Design review of a minibinder against a HicA family toxin

The target was a type II toxin-antitoxin system HicA family toxin from Phreatobacter sp., possibly one domain of the full protein.

Target sequence: MGRAAKLMAAARSGSSLSFRDFEALLAACGFRLRATSGSHRLWKHEGSGVKLSVQSDGKDAKRYQIRQFLAIVDTHDLTLDER

Starting binder sequence: MKNMTVKELKKEFIRLLRELDEVYGDGDRDDEEKIDEIEEKVKLGSEKEIRNLLAYISIYERLLKNGEPSISEMVSDLYTIIRDDAEEQARARQ

Folding the sequences together gives this model.
């Protein structure tokens, strides 16, 4: 099981993710960092055009943003990049 | 199944945004200014952009009922997205 699959499993289990790991998970799902605005980092999924604004809570990802990401993954049937 | 036009999608997004602000908002002036700008810019959005915004705000509707995030966090996130949508459209026309 690769790192991205482990991060996805951790996210779905409700585990905390570091912000770095959360952004790595976003990248693994086909999101790319598009812009920064203040403390917000705007990611875009190029295939669907879906955008996600994220920001850290200290070193951790905000829990609601992980839940939001998971909802987007399920709604748009996004998959991990297996390259 | 009933399909909505892009005009109807925009009206539904604005309706939901204002409903959430009415129920959960605290009258913060900066938030209200951002909401006004979001409403103005959504009128110029494409069908794809509005469908994505609707899906996005619907997630917030569920989250706000559980007490996290705050209405200000929702507004800030939406504001960031809609401004980028508008900028992206402007660059595409050049």

All structures were generated by a model, and all effects on binding were predicted by scoring those structures rather than measured.

The first design, Lys48Asn, left predicted binding about the same. Lys48, in the binder's third helix, only grazed the target's Ser48 and Gly49, and asparagine did likewise. With so little contact, the side chain's length and charge apparently mattered little. The starting design remained the running best.

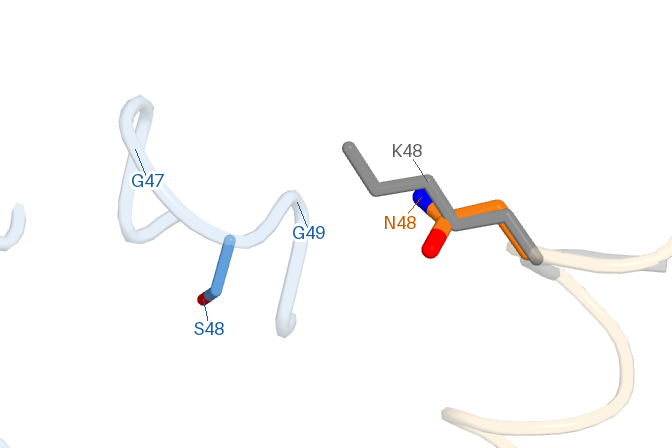
Lys48Asn beside the target's Gly47, Ser48 and Gly49, with the old side chain in gray, the new one in orange and target residues in blue. Only one of the repeated predictions is pictured each time, with dashes for its possible hydrogen bonds; only those that persist from model to model count as bonds in the text.

With Ala55Ile, predicted binding was stronger. Alanine at this third-helix position had made no consistent target contact, whereas isoleucine reached the target's helical Thr75, probably adding a small nonpolar contact. Nearby, the binder's Asn52 gained a hydrogen bond to the backbone of the target's Ser48, and its Tyr56 met the target's Ile72. This design became the running best.

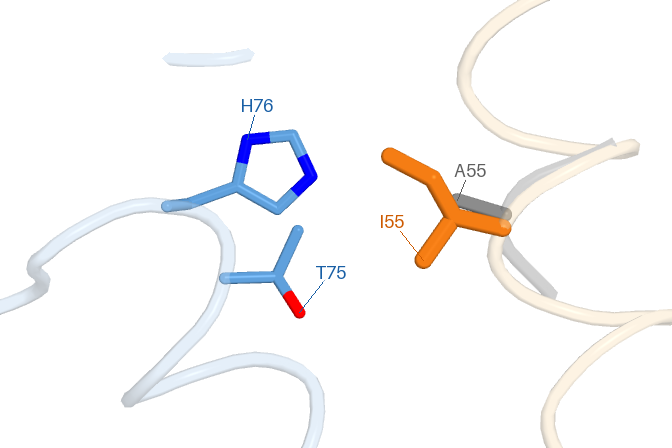
Ala55Ile with the target's Thr75 and His76.

Asp77Glu, in the binder's fourth helix, scored below the running best. Aspartate had hydrogen-bonded to the target's His40 and Tyr64 and rested against Ser53. The longer glutamate kept Ser53 and Tyr64 but exchanged His40 for Gln65. The recently gained contacts of the binder's Asn52 and Tyr56 disappeared, as did that between its Glu73 and the target's Tyr64. In this setting, the extra reach may have unsettled the wider fit. The mutation was not kept.

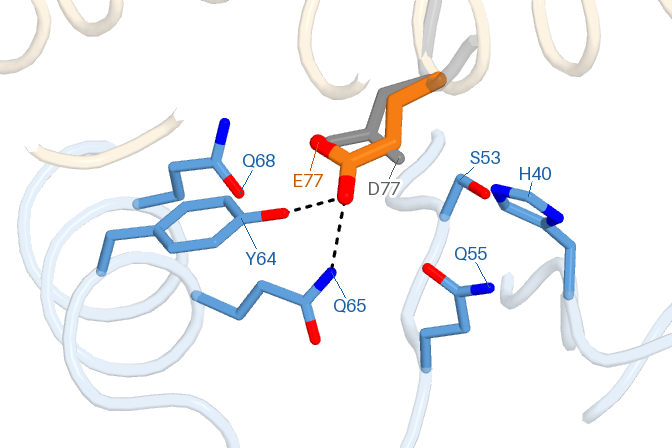
Asp77Glu among the target's His40, Ser53, Tyr64 and Gln65.

Asn52Glu weakened predicted binding. In the third helix, asparagine had bonded to the backbone of the target's Ser48 and lain against Val50. Glutamate gave up both for a hydrogen bond to the target's His76. Unlike an amide, a charged carboxylate cannot donate a hydrogen bond, which may explain why it left the backbone. Asn52 stayed.

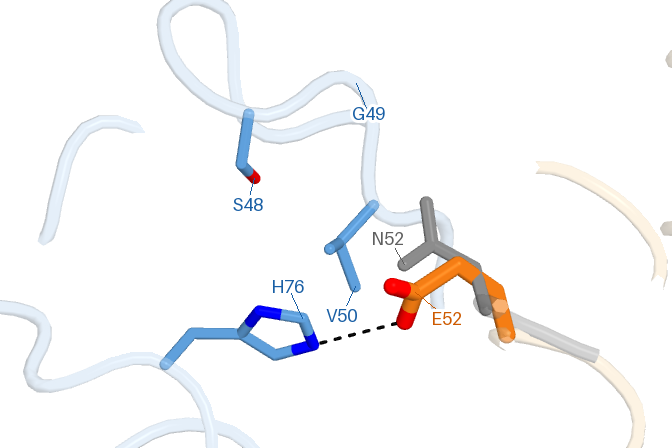
Asn52Glu with the target's Ser48, Val50 and His76.

The Asp84Gln design fell far below the running best. From the fourth helix, aspartate had formed salt bridges with Arg34 and Lys51 on the target's strands and touched Leu42. Neutral glutamine lay against Leu42 and Lys51 but lost the salt bridges and all contact with Arg34. The binder's Glu88 also stopped nestling against that arginine, so disengaging Arg34 was a plausible cause. The mutation was dropped.

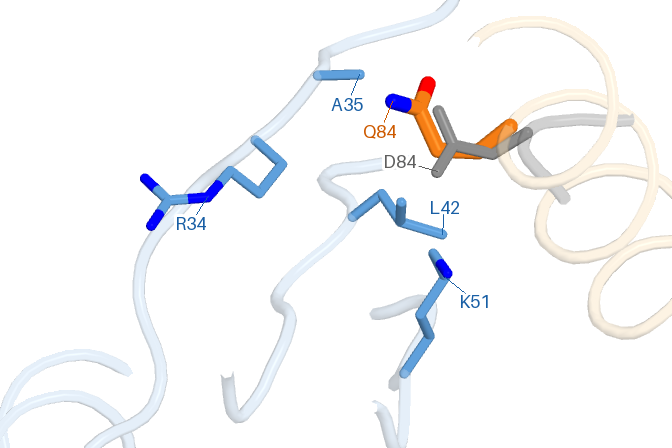
Asp84Gln with the target's Arg34, Leu42 and Lys51.

One residue along, Asp85Asn made no appreciable difference to predicted binding. The salt bridge to the target's Lys51 became a hydrogen bond. That lysine still had the binder's Asp84 and Glu88 as acidic partners, which may have made the charge at 85 dispensable. The running best was unchanged.

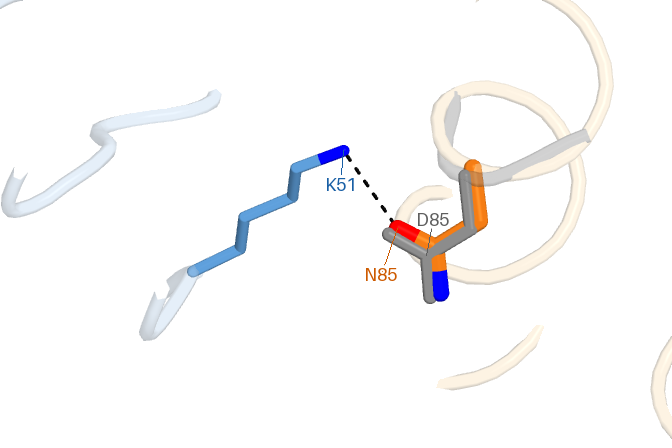
Asp85Asn beside the target's Lys51.

Predicted binding was much weaker with Glu88Trp. Glutamate, late in the fourth helix, had made salt bridges to the target's Arg34, Lys44 and Lys51. Tryptophan found no lasting contact, and the binder's Asn52 and Tyr56 lost their hold on the target's Ser48 and Ile72. A bulky neutral ring seemed a poor substitute for an acid within this positive cluster, and it was not retained.

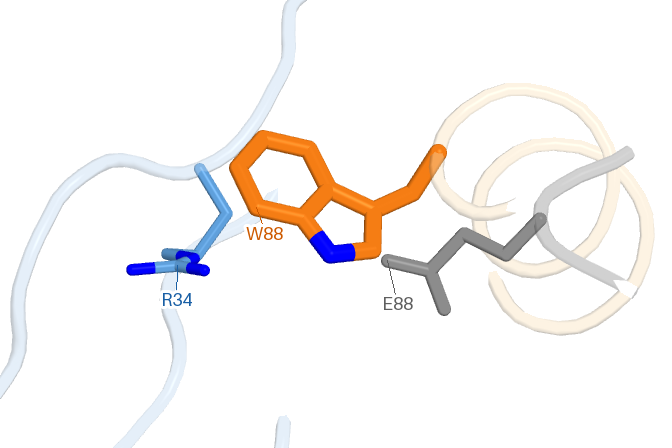
Glu88Trp near the target's Arg34, with the old binder laid onto the new pose.

Glu88Gln also scored below the running best, though by less. Glutamine has nearly the shape of glutamate and still hydrogen-bonded to the target's Lys44 and Lys51, but it formed no salt bridges and lost Arg34. The comparison suggested that polar contacts recovered part of the benefit, while the rest needed negative charge. Glu88 stayed.

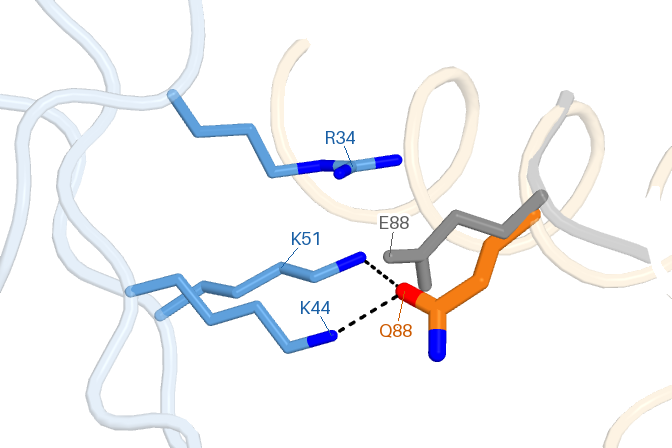
Glu88Gln with the target's Arg34, Lys44 and Lys51.

For Ile59Met, predicted binding was weaker. Both side chains extended from the third helix to the target's helical Gln68 and Ala71, so the direct contacts did not explain the result. Elsewhere, the binder's Tyr56 gained backbone hydrogen bonds to the target's Lys51 and Leu52, while its Asn52, Leu63 and Glu73 lost contacts. The stiffer, branched isoleucine may have seated the helix better, and it was kept.

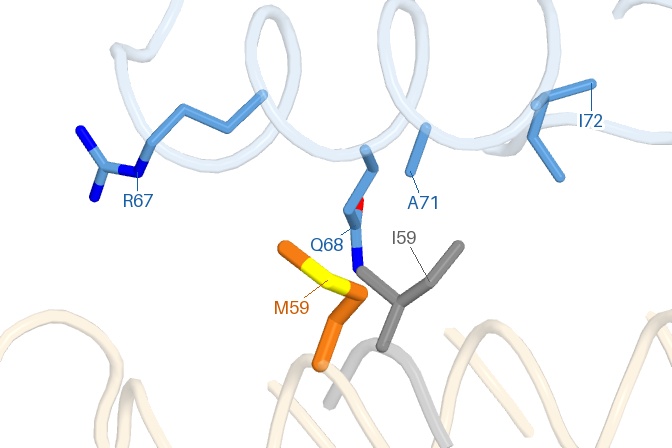
Ile59Met against the target's Gln68 and Ala71.

Asp84Leu scored far below the running best. Leucine touched the target's Ala35, Ser37 and Leu42 but abandoned Arg34 and Lys51, and the binder's Thr80 came away from the target's Ser53. As with glutamine, losing the salt bridges along with all contact to Arg34 appeared costly, and new nonpolar contact did not compensate. The mutation was discarded.

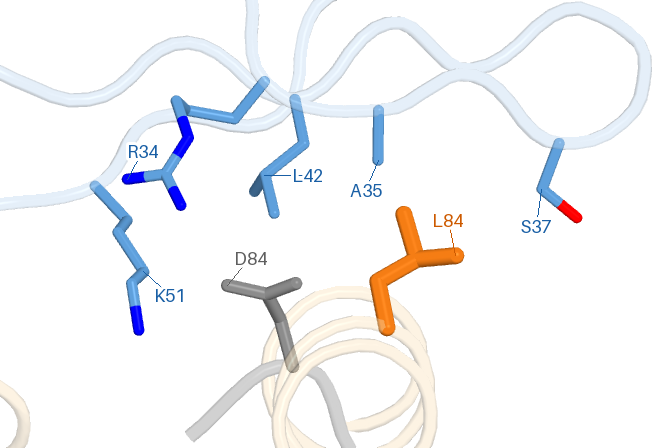
Asp84Leu among the target's Arg34, Ala35, Ser37, Leu42 and Lys51.

Asp85Tyr came out roughly level with the running best. Tyrosine merely brushed the target's Lys51 in place of the salt bridge, and neighboring contacts shifted, with some gained and some lost. Together with the asparagine result, this suggested that position 85 tolerated quite different side chains. Nothing was carried forward.

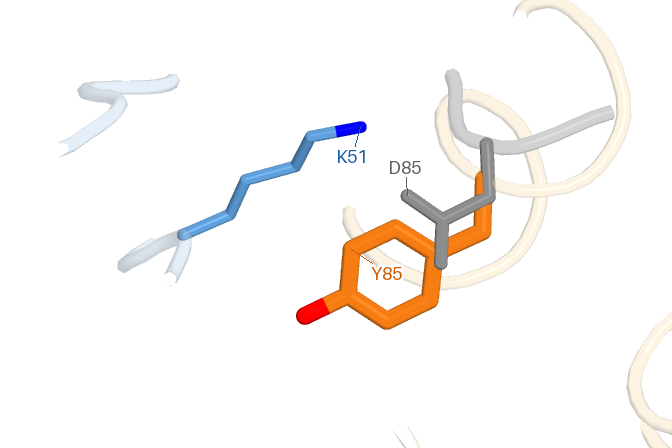
Asp85Tyr beside the target's Lys51.

Asp84Tyr left predicted binding essentially unchanged. The salt bridges were gone, but tyrosine lay against the target's Arg34, Ala35, Leu42 and Lys51. Charge was therefore not the only way to serve this position. Unlike glutamine and leucine, tyrosine stayed in contact with Arg34, and an aromatic ring can interact favorably with positive side chains, which may have offset the loss. With no clear gain, Asp84 remained.

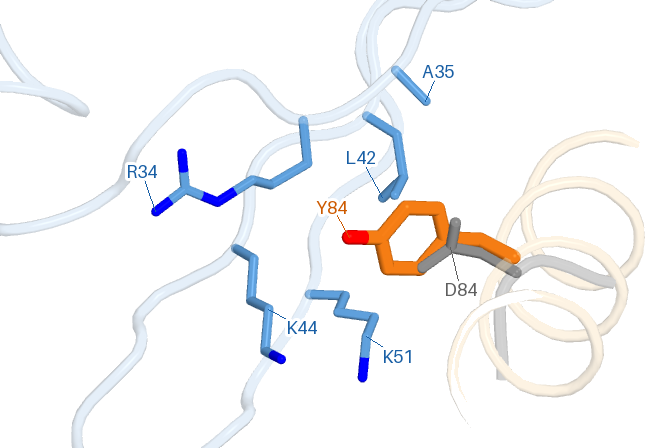
Asp84Tyr among the target's Arg34, Ala35, Leu42 and Lys51.

Ser76Thr lowered the predicted binding strength. Serine, in the fourth helix, had hydrogen-bonded to His40 on a target strand, while threonine only rested against it. The binder's Leu63 also lost the target's Arg67. Threonine retains a hydroxyl, but its extra methyl group may have hindered a good fit beside the histidine. Ser76 was kept.

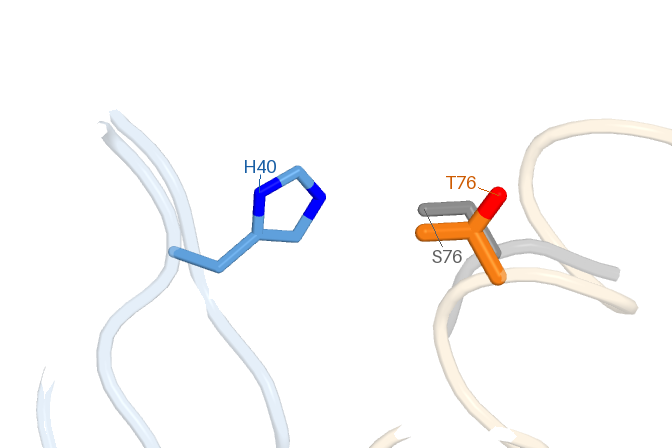
Ser76Thr next to the target's His40.

The Glu88Gly design scored far below the running best. Without a side chain, the position lost its contacts with the target's Arg34, Lys44 and Lys51, and glycine may also have loosened the helix. Since both glycine and tryptophan fared badly, missing interactions were a likelier shared cause than size. Glutamate again stayed.

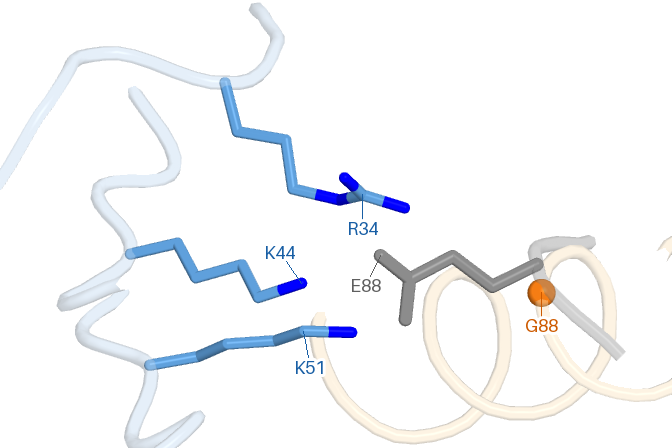
Glu88Gly with the target's Arg34, Lys44 and Lys51.

Predicted binding was weaker with Asn52Ser. Serine lost the hydrogen bond to the backbone of the target's Ser48 and only skimmed Val50. It can donate a hydrogen bond but was probably too short here. Taken with the glutamate result, this suggested that asparagine offered both suitable reach and suitable chemistry, and it remained in place.

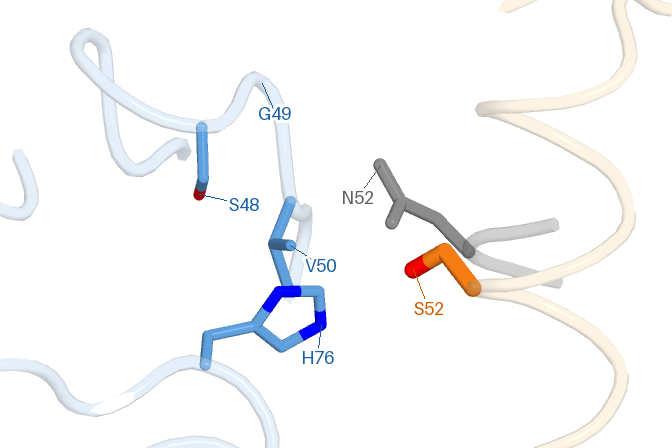
Asn52Ser with the target's Ser48, Gly49 and Val50.

Tyr56Gln scored above the running best. From the third helix, tyrosine had lain against the target's Leu52, Gln68 and Ile72 and hydrogen-bonded to Gln68. Glutamine gave up the ring contacts, kept the Gln68 bond and added one to the backbone of the target's Lys51. A slim amide may have linked the target's strand and helix more comfortably than a ring. Tyrosine had reached the same backbone in some designs that did not improve, so that bond alone was not a full explanation. The new running best carried Ala55Ile + Tyr56Gln.

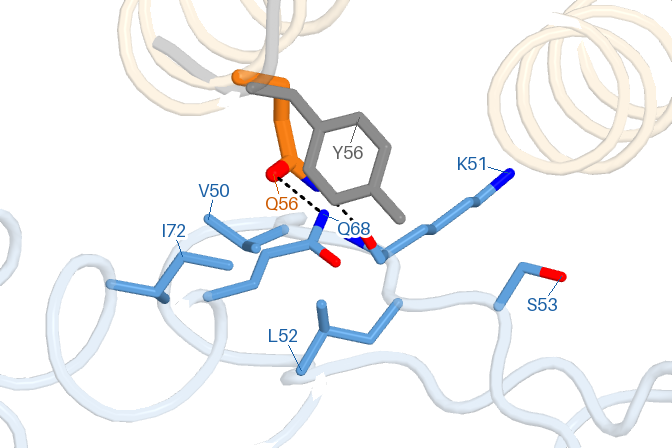
Tyr56Gln among the target's Lys51, Leu52, Gln68 and Ile72.

Asp77Glu, tried on this new background, strengthened predicted binding. Here aspartate had bonded only to the target's Tyr64. Glutamate kept that bond, added one to Gln65 and lay against Ser53 and Tyr64. The binder's loop residue Glu68 also met the target's Tyr64, although its Ser76 lost the bond to His40. Glutamate made the same contacts as in the earlier attempt, but the aspartate it replaced was now doing less, which may explain the reversal. The mutation joined the running best.

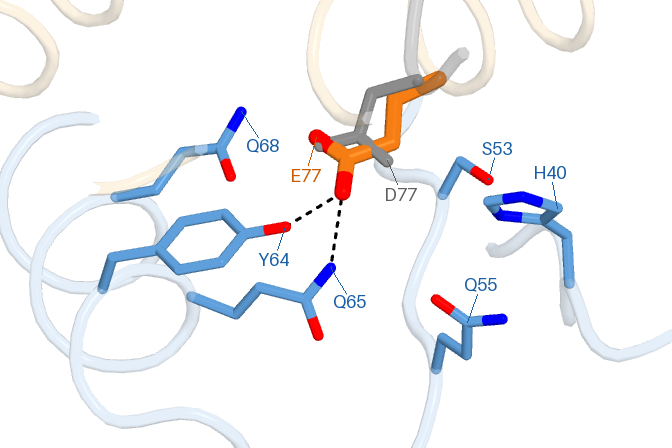
Asp77Glu in the Gln56 background, with the target's His40, Ser53, Tyr64 and Gln65.

Lys48Arg scored about the same as the running best. In this background, lysine had hydrogen-bonded to the backbone of the target's Gly47 and touched Ser48. Arginine kept the Ser48 contact, lost the bond and brought its positive charge near the target's Lys44. As with asparagine earlier, this position seemed to have little influence, and Lys48 stayed.

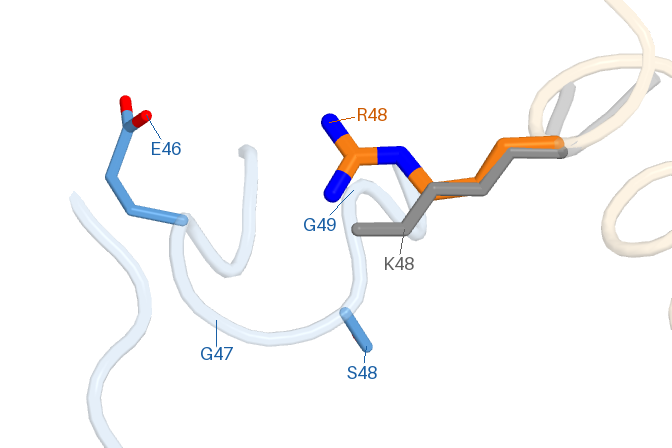
Lys48Arg beside the target's Gly47 and Ser48.

The best design overall was Ala55Ile + Tyr56Gln + Asp77Glu. It scored far above the starting design, and its interface was modelled with confidence.

Final binder sequence: MKNMTVKELKKEFIRLLRELDEVYGDGDRDDEEKIDEIEEKVKLGSEKEIRNLLIQISIYERLLKNGEPSISEMVSELYTIIRDDAEEQARARQ

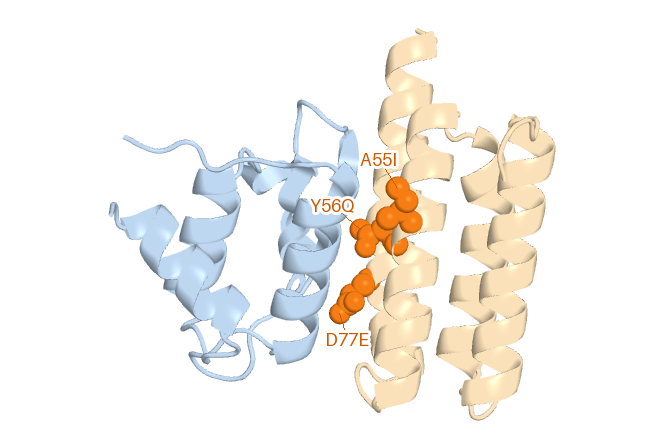
The final complex, with the target in pale blue, the binder in pale orange and the side chains that differ from the start as orange spheres.

On the binder's fourth helix, the predictions favored acids facing the target's Arg34, Lys44 and Lys51. Position 88 did best with glutamate, and every neutral replacement tried was worse. Position 84 needed a side chain that engaged Arg34, either aspartate or tyrosine, while glutamine and leucine carried large penalties. Serine was preferred to threonine at 76. At 77, glutamate reaching the target's Tyr64 and Gln65 was favored only once Gln56 was present, so a mutation rejected on one background could merit retesting on another.

On the binder's third helix, the predictions favored amides that could bond to the target's backbone: Asn52 to Ser48, and Gln56 to Lys51 while also holding Gln68. They also favored isoleucine at 55 and 59, against the target's Thr75, Ala71 and Gln68. Glutamate or serine at 52 and methionine at 59 were changes to avoid, whereas binder positions 48 and 85 accepted the substitutions tried with little predicted effect.